The target is the endoribonuclease YbeY from Spirochaetota.

Target sequence: MQDKSISFDFESNKVEMFTKKNCKELLSIIEKIEYTINKLYKRKYQFSIYFVSSETIRNLNNQYRSKNEVTDVLSFSEIDLKYPLKFNAGNKKEFKNQNIAKYIGEIIICIDKIIERAEIEEDTIENTLVYMIFHSFLHLLGYTHDNEEEYKIIESKTYELLRRYISI

Starting binder: MRYLSDDDYERLKEYARRYGELEPLVDLARRVREARRRGRRARNEPRLAVAIIALRAADSGEPRAIERLRRIARRFA

Modelled complex:
Amino acid sequence: MQDKSISFDFESNKVEMFTKKNCKELLSIIEKIEYTINKLYKRKYQFSIYFVSSETIRNLNNQYRSKNEVTDVLSFSEIDLKYPLKFNAGNKKEFKNQNIAKYIGEIIICIDKIIERAEIEEDTIENTLVYMIFHSFLHLLGYTHDNEEEYKIIESKTYELLRRYISI
Amino acid sequence: MRYLSDDDYERLKEYARRYGELEPLVDLARRVREARRRGRRARNEPRLAVAIIALRAADSGEPRAIERLRRIARRFA
């Protein structure tokens, strides 16, 4: 329990039951994501995942992004970075200097929208969720897509994480 | 809808008195409210919004809502 770097929880019992019904391997998926990230970065980044209803994520999106619409994911970074953190061996000096860098923030997920996206893209719910979690994790580490160059970088790194995840 | 209304804060304090282990959430909520009085947004405000969502579920009598709140609180400790 104390060694986990990724934790997850649910808005309500109803959301928990719905999420687990549609993604029966959720715990093992999260553990595999955690292993993939920890192996690539050689540090345990800590973050939280919360599964919420469509109404809840719409309210959060409206309050914090000024968009009154349902979205599939929202991420809230806890760290204040000048530049995105790269893969590979340790930027230990940077995180040591920050002292609080291990906890990087929260990812809020609407499983209803993940299901819809999976149907549209003709992929599994599991694969769609894994993609979204890796993509959101990179957002917590300072990657953005404010222009095409940044978009290409975050997408490339997302797929590198996915390739490593699949190879396990 | 706005999370962490005055009503939410009073309910959170009541739950902390009754159930225990929720003090980190009360402390965070207090800091967020102080920041709002100064016209600022607290760094951890979205994180607290998730806890308030769980708090409102507890008001509806949902099983295990208190333990969910405790899990969230432990992350702020």
């Amino acid at each position: 329990m104390q060694d986990k770097s990724i934790s997850f929880d649910f808005e309500s019992n109803k959301v928990e039951m719905f999420t687990k019904k549609n993604c029966k391997e959720l715990l093992s998926i999260i553990e595999k994501i955690e292993y993939t990230i920890n192996k690539l970065y050689k540090r345990k980044y800590q973050f939280s995942i919360y599964f919420v209803s469509s109404e809840t994520i719409r309210n959060l999106n409206n309050q914090y992004r000024s968009k009154n619409e349902v979205t599939d994911v929202l991420s809230f970074s806890e760290i204040d970075l000048k530049y995105p953190l790269k893969f590979n061996a340790g930027n230990k000096k940077e995180f040591k200097n920050q002292n609080i860098a291990k906890y990087i923030g929260e990812i809020i997920i609407c499983i209803d929208k993940i299901i819809e996206r999976a149907e549209i893209e003709e992929d599994t719910i599991e694969n769609t969720l894994v993609y979204m979690i890796f993509h959101s994790f990179l957002h917590l580490l300072g990657y953005t897509h404010d222009n095409e160059e940044e978009y290409k970088i975050i997408e490339s790194k997302t797929y590198e994480l996915l390739r490593r995840y699949i190879s396990i | 809808m706005r999370y962490l209304s005055d009503d939410d804060y009073e309910r959170l304090k009541e739950y902390a008195r009754r159930y225990g282990e929720l003090e980190p959430l009360v402390d965070l909520a207090r800091r967020v409210r102080e920041a709002r009085r100064r016209g600022r947004r607290a760094r951890n405000e979205p994180r607290l919004a998730v806890a308030i969502i769980a708090l409102r579920a507890a008001d509806s009598g949902e099983p295990r809502a208190i333990e969910r709140l405790r899990r969230i609180a432990r992350r702020f400790a």

All structures and binding effects here are computed predictions, not measurements, and may be mistaken.

Q: What happens when the binder's valine 50 goes to tyrosine, arginine 64 to leucine and arginine 71 to histidine?

A: The predicted effect is negative. Val50 sits against the target's Tyr50, while Arg64 and Arg71 form salt bridges with its Glu16 and Asp9. The variant has no reliable modelled pose, so crowding and lost charge pairing are only possible explanations. The starting binder remains the working design.

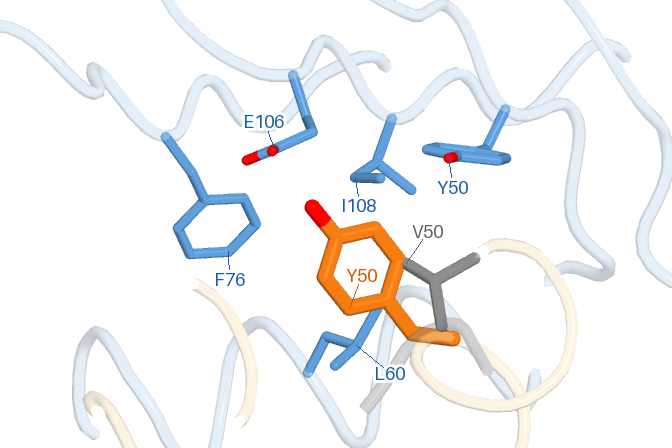
Valine 50 to tyrosine near the target's Tyr50, Phe76 and Ile108, with the old side chain gray, the new one orange and target residues blue. Here and below, any dashes link polar atoms that lie close in one sampled model; the description keeps to bonds found in a majority of the models.

Q: What about arginine 43 to lysine, valine 50 to isoleucine and glutamate 62 to aspartate?

A: Predicted binding is essentially unchanged, and the working design stays. Lys43 preserves a loop hydrogen bond to the backbone of the target's Glu78, and Ile50 reaches its Ile108 as well as Tyr50. The shorter Asp62 gives up a hydrogen bond to the target's Asn13, so small gains and losses may cancel.

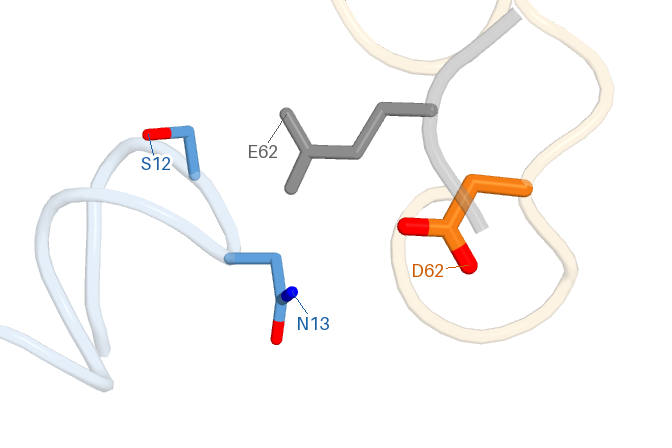
Glutamate 62 to aspartate beside the target's Ser12 and Asn13.

Q: How does the binder fare with arginine 43 to lysine, glutamate 62 to tyrosine and arginine 64 to glutamate?

A: It is a poorer predicted binder, and the model cannot place it with confidence. Lys43 was tolerated before, which points toward the other mutations. Glu64 puts a negative charge where arginine paired with the target's Glu16, plausibly turning attraction into repulsion.

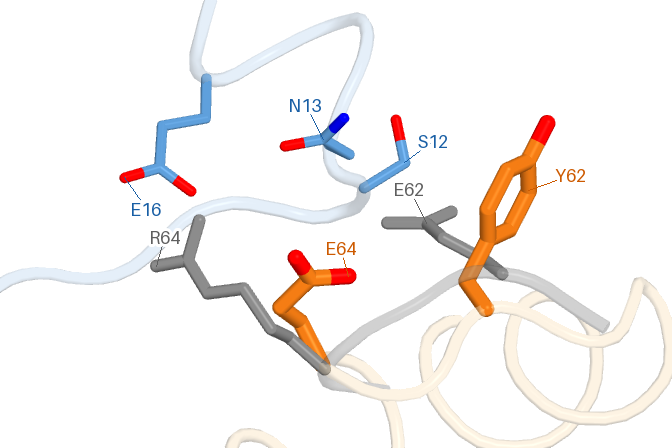
Glutamate 62 to tyrosine and arginine 64 to glutamate, overlaid on the earlier pose near the target's Ser12, Asn13 and Glu16.

Q: What comes of asparagine 44 to serine, valine 50 to isoleucine and glutamate 62 to arginine?

A: The predicted effect is about neutral. Ser44 hydrogen bonds to the target's Gln63, Ile50 packs more widely, and Arg62 forms salt bridges with the target's Asp9 and Glu16. But the binder shifts, losing Arg43's hydrogen bond and Arg47's packing, perhaps offsetting those gains. The working design is unchanged.

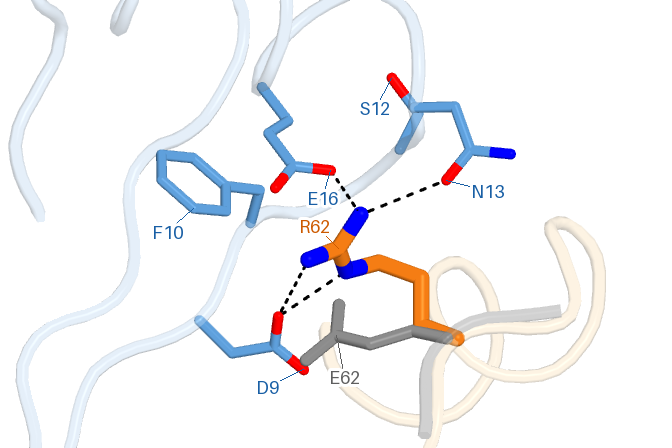
Glutamate 62 to arginine near the target's Asp9, Asn13 and Glu16, with the old binder overlaid on the new pose.

Q: What do alanine 49 to proline and isoleucine 72 to arginine do?

A: They are expected to help greatly, and this variant becomes the working design. In helix 3, Ala49 only grazed the target, whereas proline's ring nestles against its aromatic Tyr64 and Phe76. In helix 4, position 72 trades packing on the target's Tyr50 for a salt bridge with its Glu106, which the binder's Arg47 relinquishes. Either mutation, or both, could be responsible.

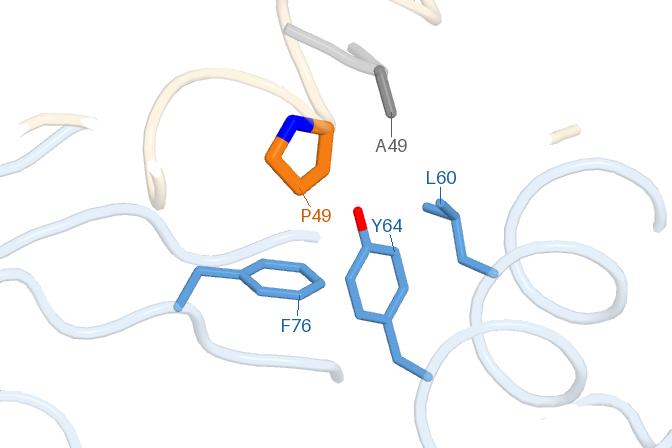
Alanine 49 to proline beside the target's Leu60, Tyr64 and Phe76.

Q: What follows from arginine 68 to leucine and arginine 72 to glutamine?

A: The predicted effect is strongly negative. Arg68 in helix 4 forms salt bridges with the target's Asp9 and Glu16 and hydrogen bonds to its Phe10 backbone and Asn13. Leucine merely brushes that region, Gln72 loses the bridge to Glu106, and the pose moves. Removing positive charge from this acidic face is a likely cause.

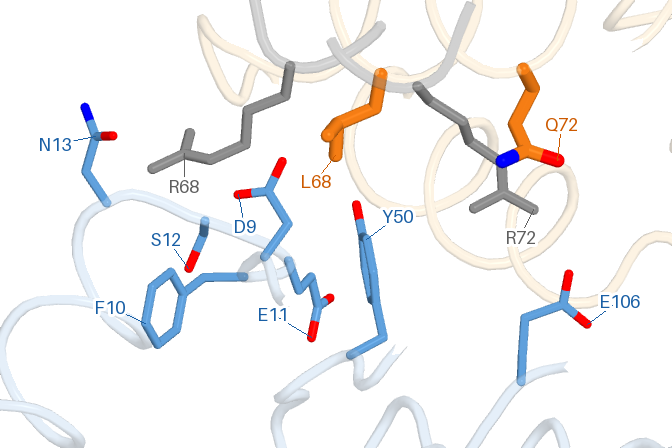
Arginine 68 to leucine and arginine 72 to glutamine, with the target's Asp9, Asn13, Tyr50 and Glu106.

Q: And proline 49 to alanine, arginine 64 to glycine and arginine 68 to glutamine?

A: This is a much poorer predicted binder, with no dependable pose. It gives up Pro49's aromatic packing and Arg68's salt bridges together. Arg64 was hardly touching the target, though glycine there could loosen helix 4.

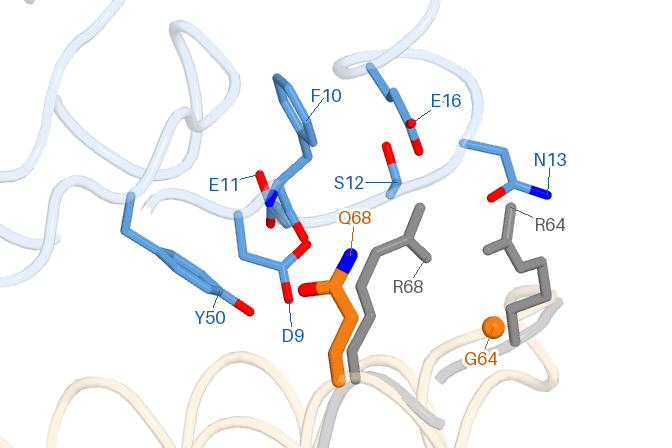
Arginine 68 to glutamine and arginine 64 to glycine, overlaid on the earlier pose near the target's Asp9, Asn13 and Glu16.

Q: What is the effect of arginine 43 to asparagine, arginine 47 to threonine and arginine 72 to methionine?

A: The predicted effect is positive, and all three enter the working design. Thr47 in helix 3 replaces a salt bridge to the target's Glu78 with hydrogen bonds to its Tyr103 and Glu106. Met72 lies against the target's Tyr50, a natural partner for a flexible nonpolar chain, so the salt bridge from position 72 appears dispensable here. Asn43 makes little contact, but the neighbouring Arg41 and Asn44 gain hydrogen bonds to the target's Ser77 and Glu78.

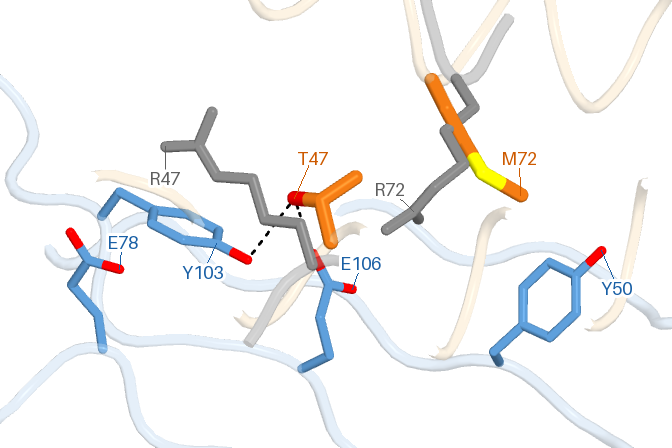
Arginine 47 to threonine and arginine 72 to methionine among the target's Tyr50, Glu78, Tyr103 and Glu106.

Q: How about tyrosine 3 to methionine, arginine 33 to leucine and asparagine 44 to glycine?

A: Together they are expected to hurt badly. Met3 largely loses tyrosine's packing against the target's Tyr64, and Gly44 lacks asparagine's contacts with its Glu78 and Tyr103. Position 33, in helix 2, has no lasting target contact either way. The binder's Pro46 also leaves the target's Phe76, suggesting the disturbance spreads into helix 3.

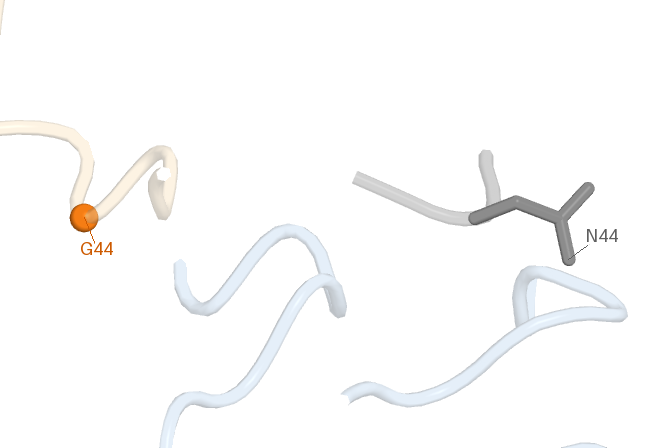
Asparagine 44 to glycine, with the old binder overlaid on the new pose and no target residue near enough to draw.

Q: What results from arginine 2 to leucine, valine 50 to leucine and alanine 57 to glutamate?

A: The variant is a far poorer predicted binder. Leu2 gains packing on the target's Asn59 and Leu60, and Glu57 on its Ser12, while Leu50 keeps the target's Tyr50 but loses Glu106. The binder shifts and Arg41's hydrogen bond disappears, so the new packing may come at the expense of the loop's fit.

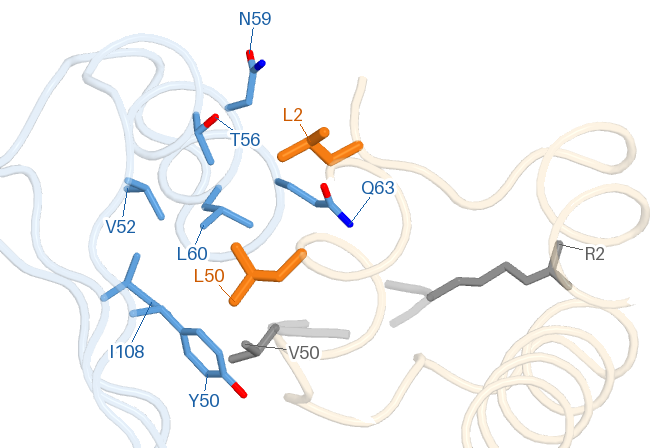
Valine 50 to leucine and arginine 2 to leucine near the target's Tyr50, Asn59 and Leu60.

Q: Where do arginine 41 to glutamate, proline 49 to arginine and valine 50 to isoleucine lead?

A: Their predicted effect is negative. Glu41 loses the hydrogen bond to the target's Ser77 backbone, and Arg49 leaves its Tyr64 and Phe76 for Leu60 as the pose changes. Ile50 still meets the target's Tyr50 and was tolerated earlier, making the other two mutations likelier causes.

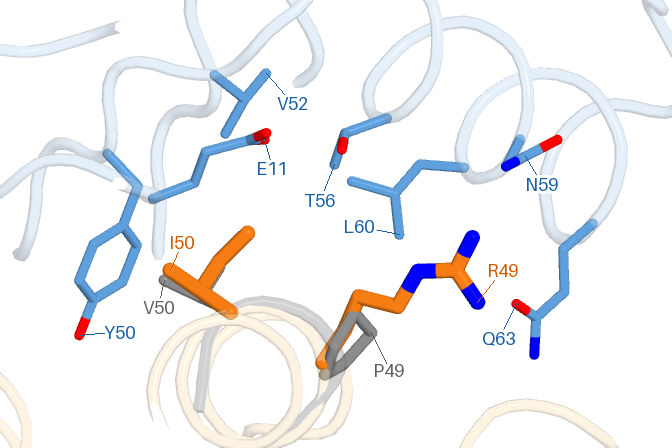
Valine 50 to isoleucine and proline 49 to arginine near the target's Tyr50 and Leu60, with the old binder overlaid on the new pose.

Q: What if tyrosine 3 goes to leucine, arginine 41 to methionine and alanine 42 to leucine?

A: That is expected to hurt considerably, and no trustworthy pose emerges. Tyr3's ring no longer lies available to the target's Tyr64, and methionine cannot replace arginine as a side-chain hydrogen bond donor. Leu42 also adds grease near the target's charged Glu78. Which matters most is unclear.

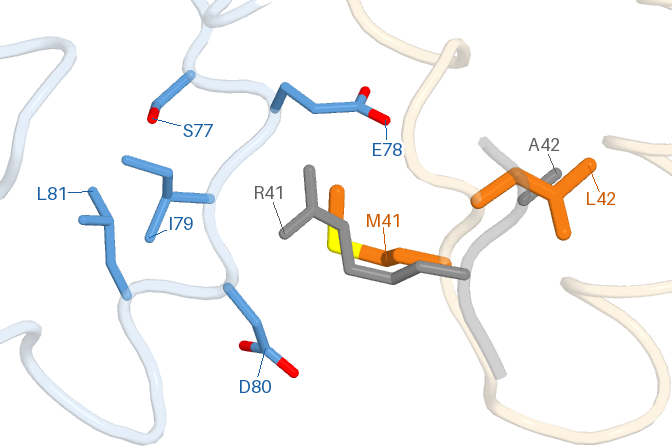
Arginine 41 to methionine and alanine 42 to leucine, overlaid on the earlier pose near the target's Ser77, Glu78 and Asp80.

Q: What happens with asparagine 44 to glycine, proline 49 to aspartate and alanine 57 to glutamate?

A: This is a better predicted binder and becomes the working design. In a shifted pose, Asp49 hydrogen bonds to the target's Tyr64 and touches Leu60, while the binder's Arg41 takes over the packing against Tyr64 and Phe76. Gly44 keeps the backbone hydrogen bond to the target's Glu78, and Glu57 reaches the backbone of its Asn13, beyond alanine's range. Gly44 and Glu57 each appeared in a much poorer variant, so their value may depend on the accompanying mutations.

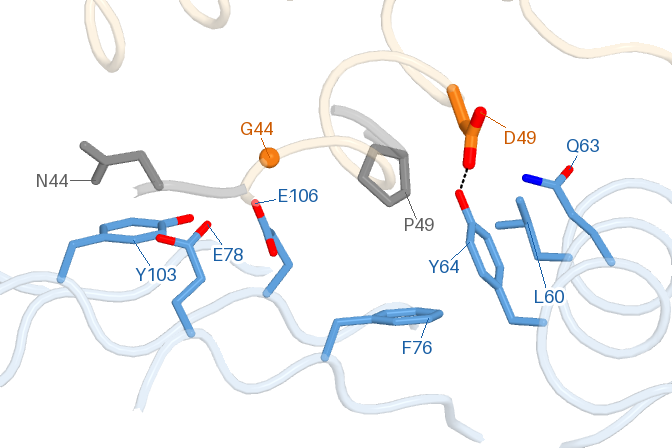
Proline 49 to aspartate and asparagine 44 to glycine, with the target's Leu60, Tyr64, Phe76 and Glu78.

Q: What about valine 50 to tryptophan, arginine 64 to isoleucine and arginine 71 to threonine?

A: The predicted effect is sharply negative, and the model finds no convincing placement. Tryptophan may be too large for valine's spot against the target's Glu11 and Tyr50. The variant also removes Arg64's hydrogen bond to the target's Asn13 and Arg71's salt bridge with its Asp9.

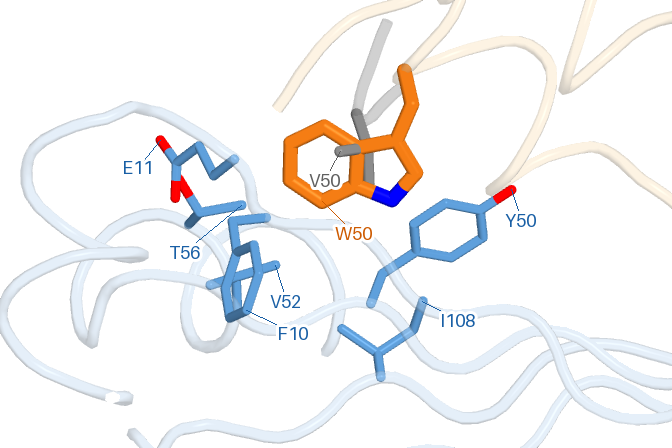
Valine 50 to tryptophan near the target's Glu11, Tyr50 and Ile108.

Q: How do glutamate 62 to aspartate, arginine 64 to glutamine and arginine 68 to tyrosine fare?

A: They make a much poorer predicted binder. Asp62 gains a hydrogen bond to the target's Asn13 backbone, while Gln64 touches Asn13 without arginine's hydrogen bond. Tyr68 packs broadly and hydrogen bonds to the target's Asn13 and Glu16, but cannot form the salt bridge. Charge may matter more here than added contact.

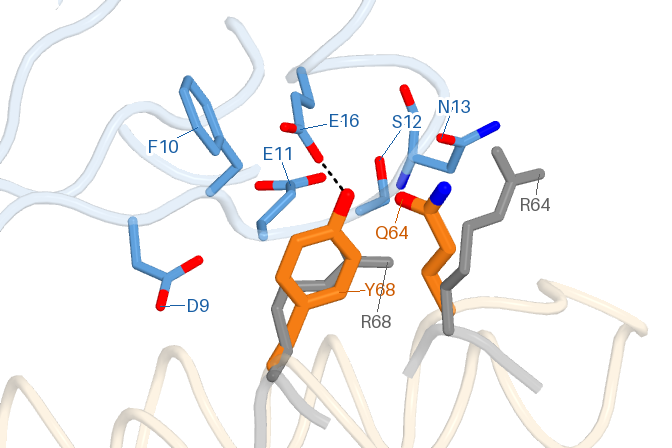
Arginine 68 to tyrosine and arginine 64 to glutamine beside the target's Asp9, Asn13 and Glu16.

The best design overall carries Asn43, Gly44, Thr47, Asp49, Glu57 and Met72. It is a far better predicted binder than the start, with a confidently modelled interface.

Final sequence: MRYLSDDDYERLKEYARRYGELEPLVDLARRVREARRRGRRANGEPTLDVAIIALREADSGEPRAIERLRRMARRFA

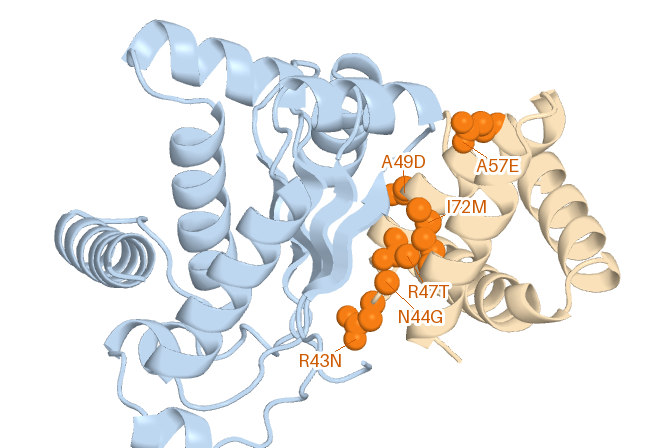
The final complex, with the target pale blue, the binder pale orange and side chains that differ from the start as orange spheres.

So what does YbeY want from a binder? The predictions favor positive charge along helix 4: Arg68 and Arg71 facing the target's Glu16 and Asp9, Arg64 at its Asn13, and Arg75 at its Glu78 and Glu106. Around the target's Tyr50, they favor moderate nonpolar side chains, namely valine or isoleucine at binder position 50 and methionine at 72, beside a small polar Thr47.

The target's Tyr64 and Phe76 are best covered, by Pro49 or by Arg41 and Pro46, with Asp49 supplying a hydrogen bond in the latter arrangement. The binder's Gly44 holds the target's Glu78 through its backbone, and Glu57 reaches its Asn13.

The predictions disfavor large aromatics at binder position 50 and replacing Tyr3 or arginines 41, 64, 68 and 71, with the strongest signs at Arg68. Every mutation came with others, so these preferences remain inferences.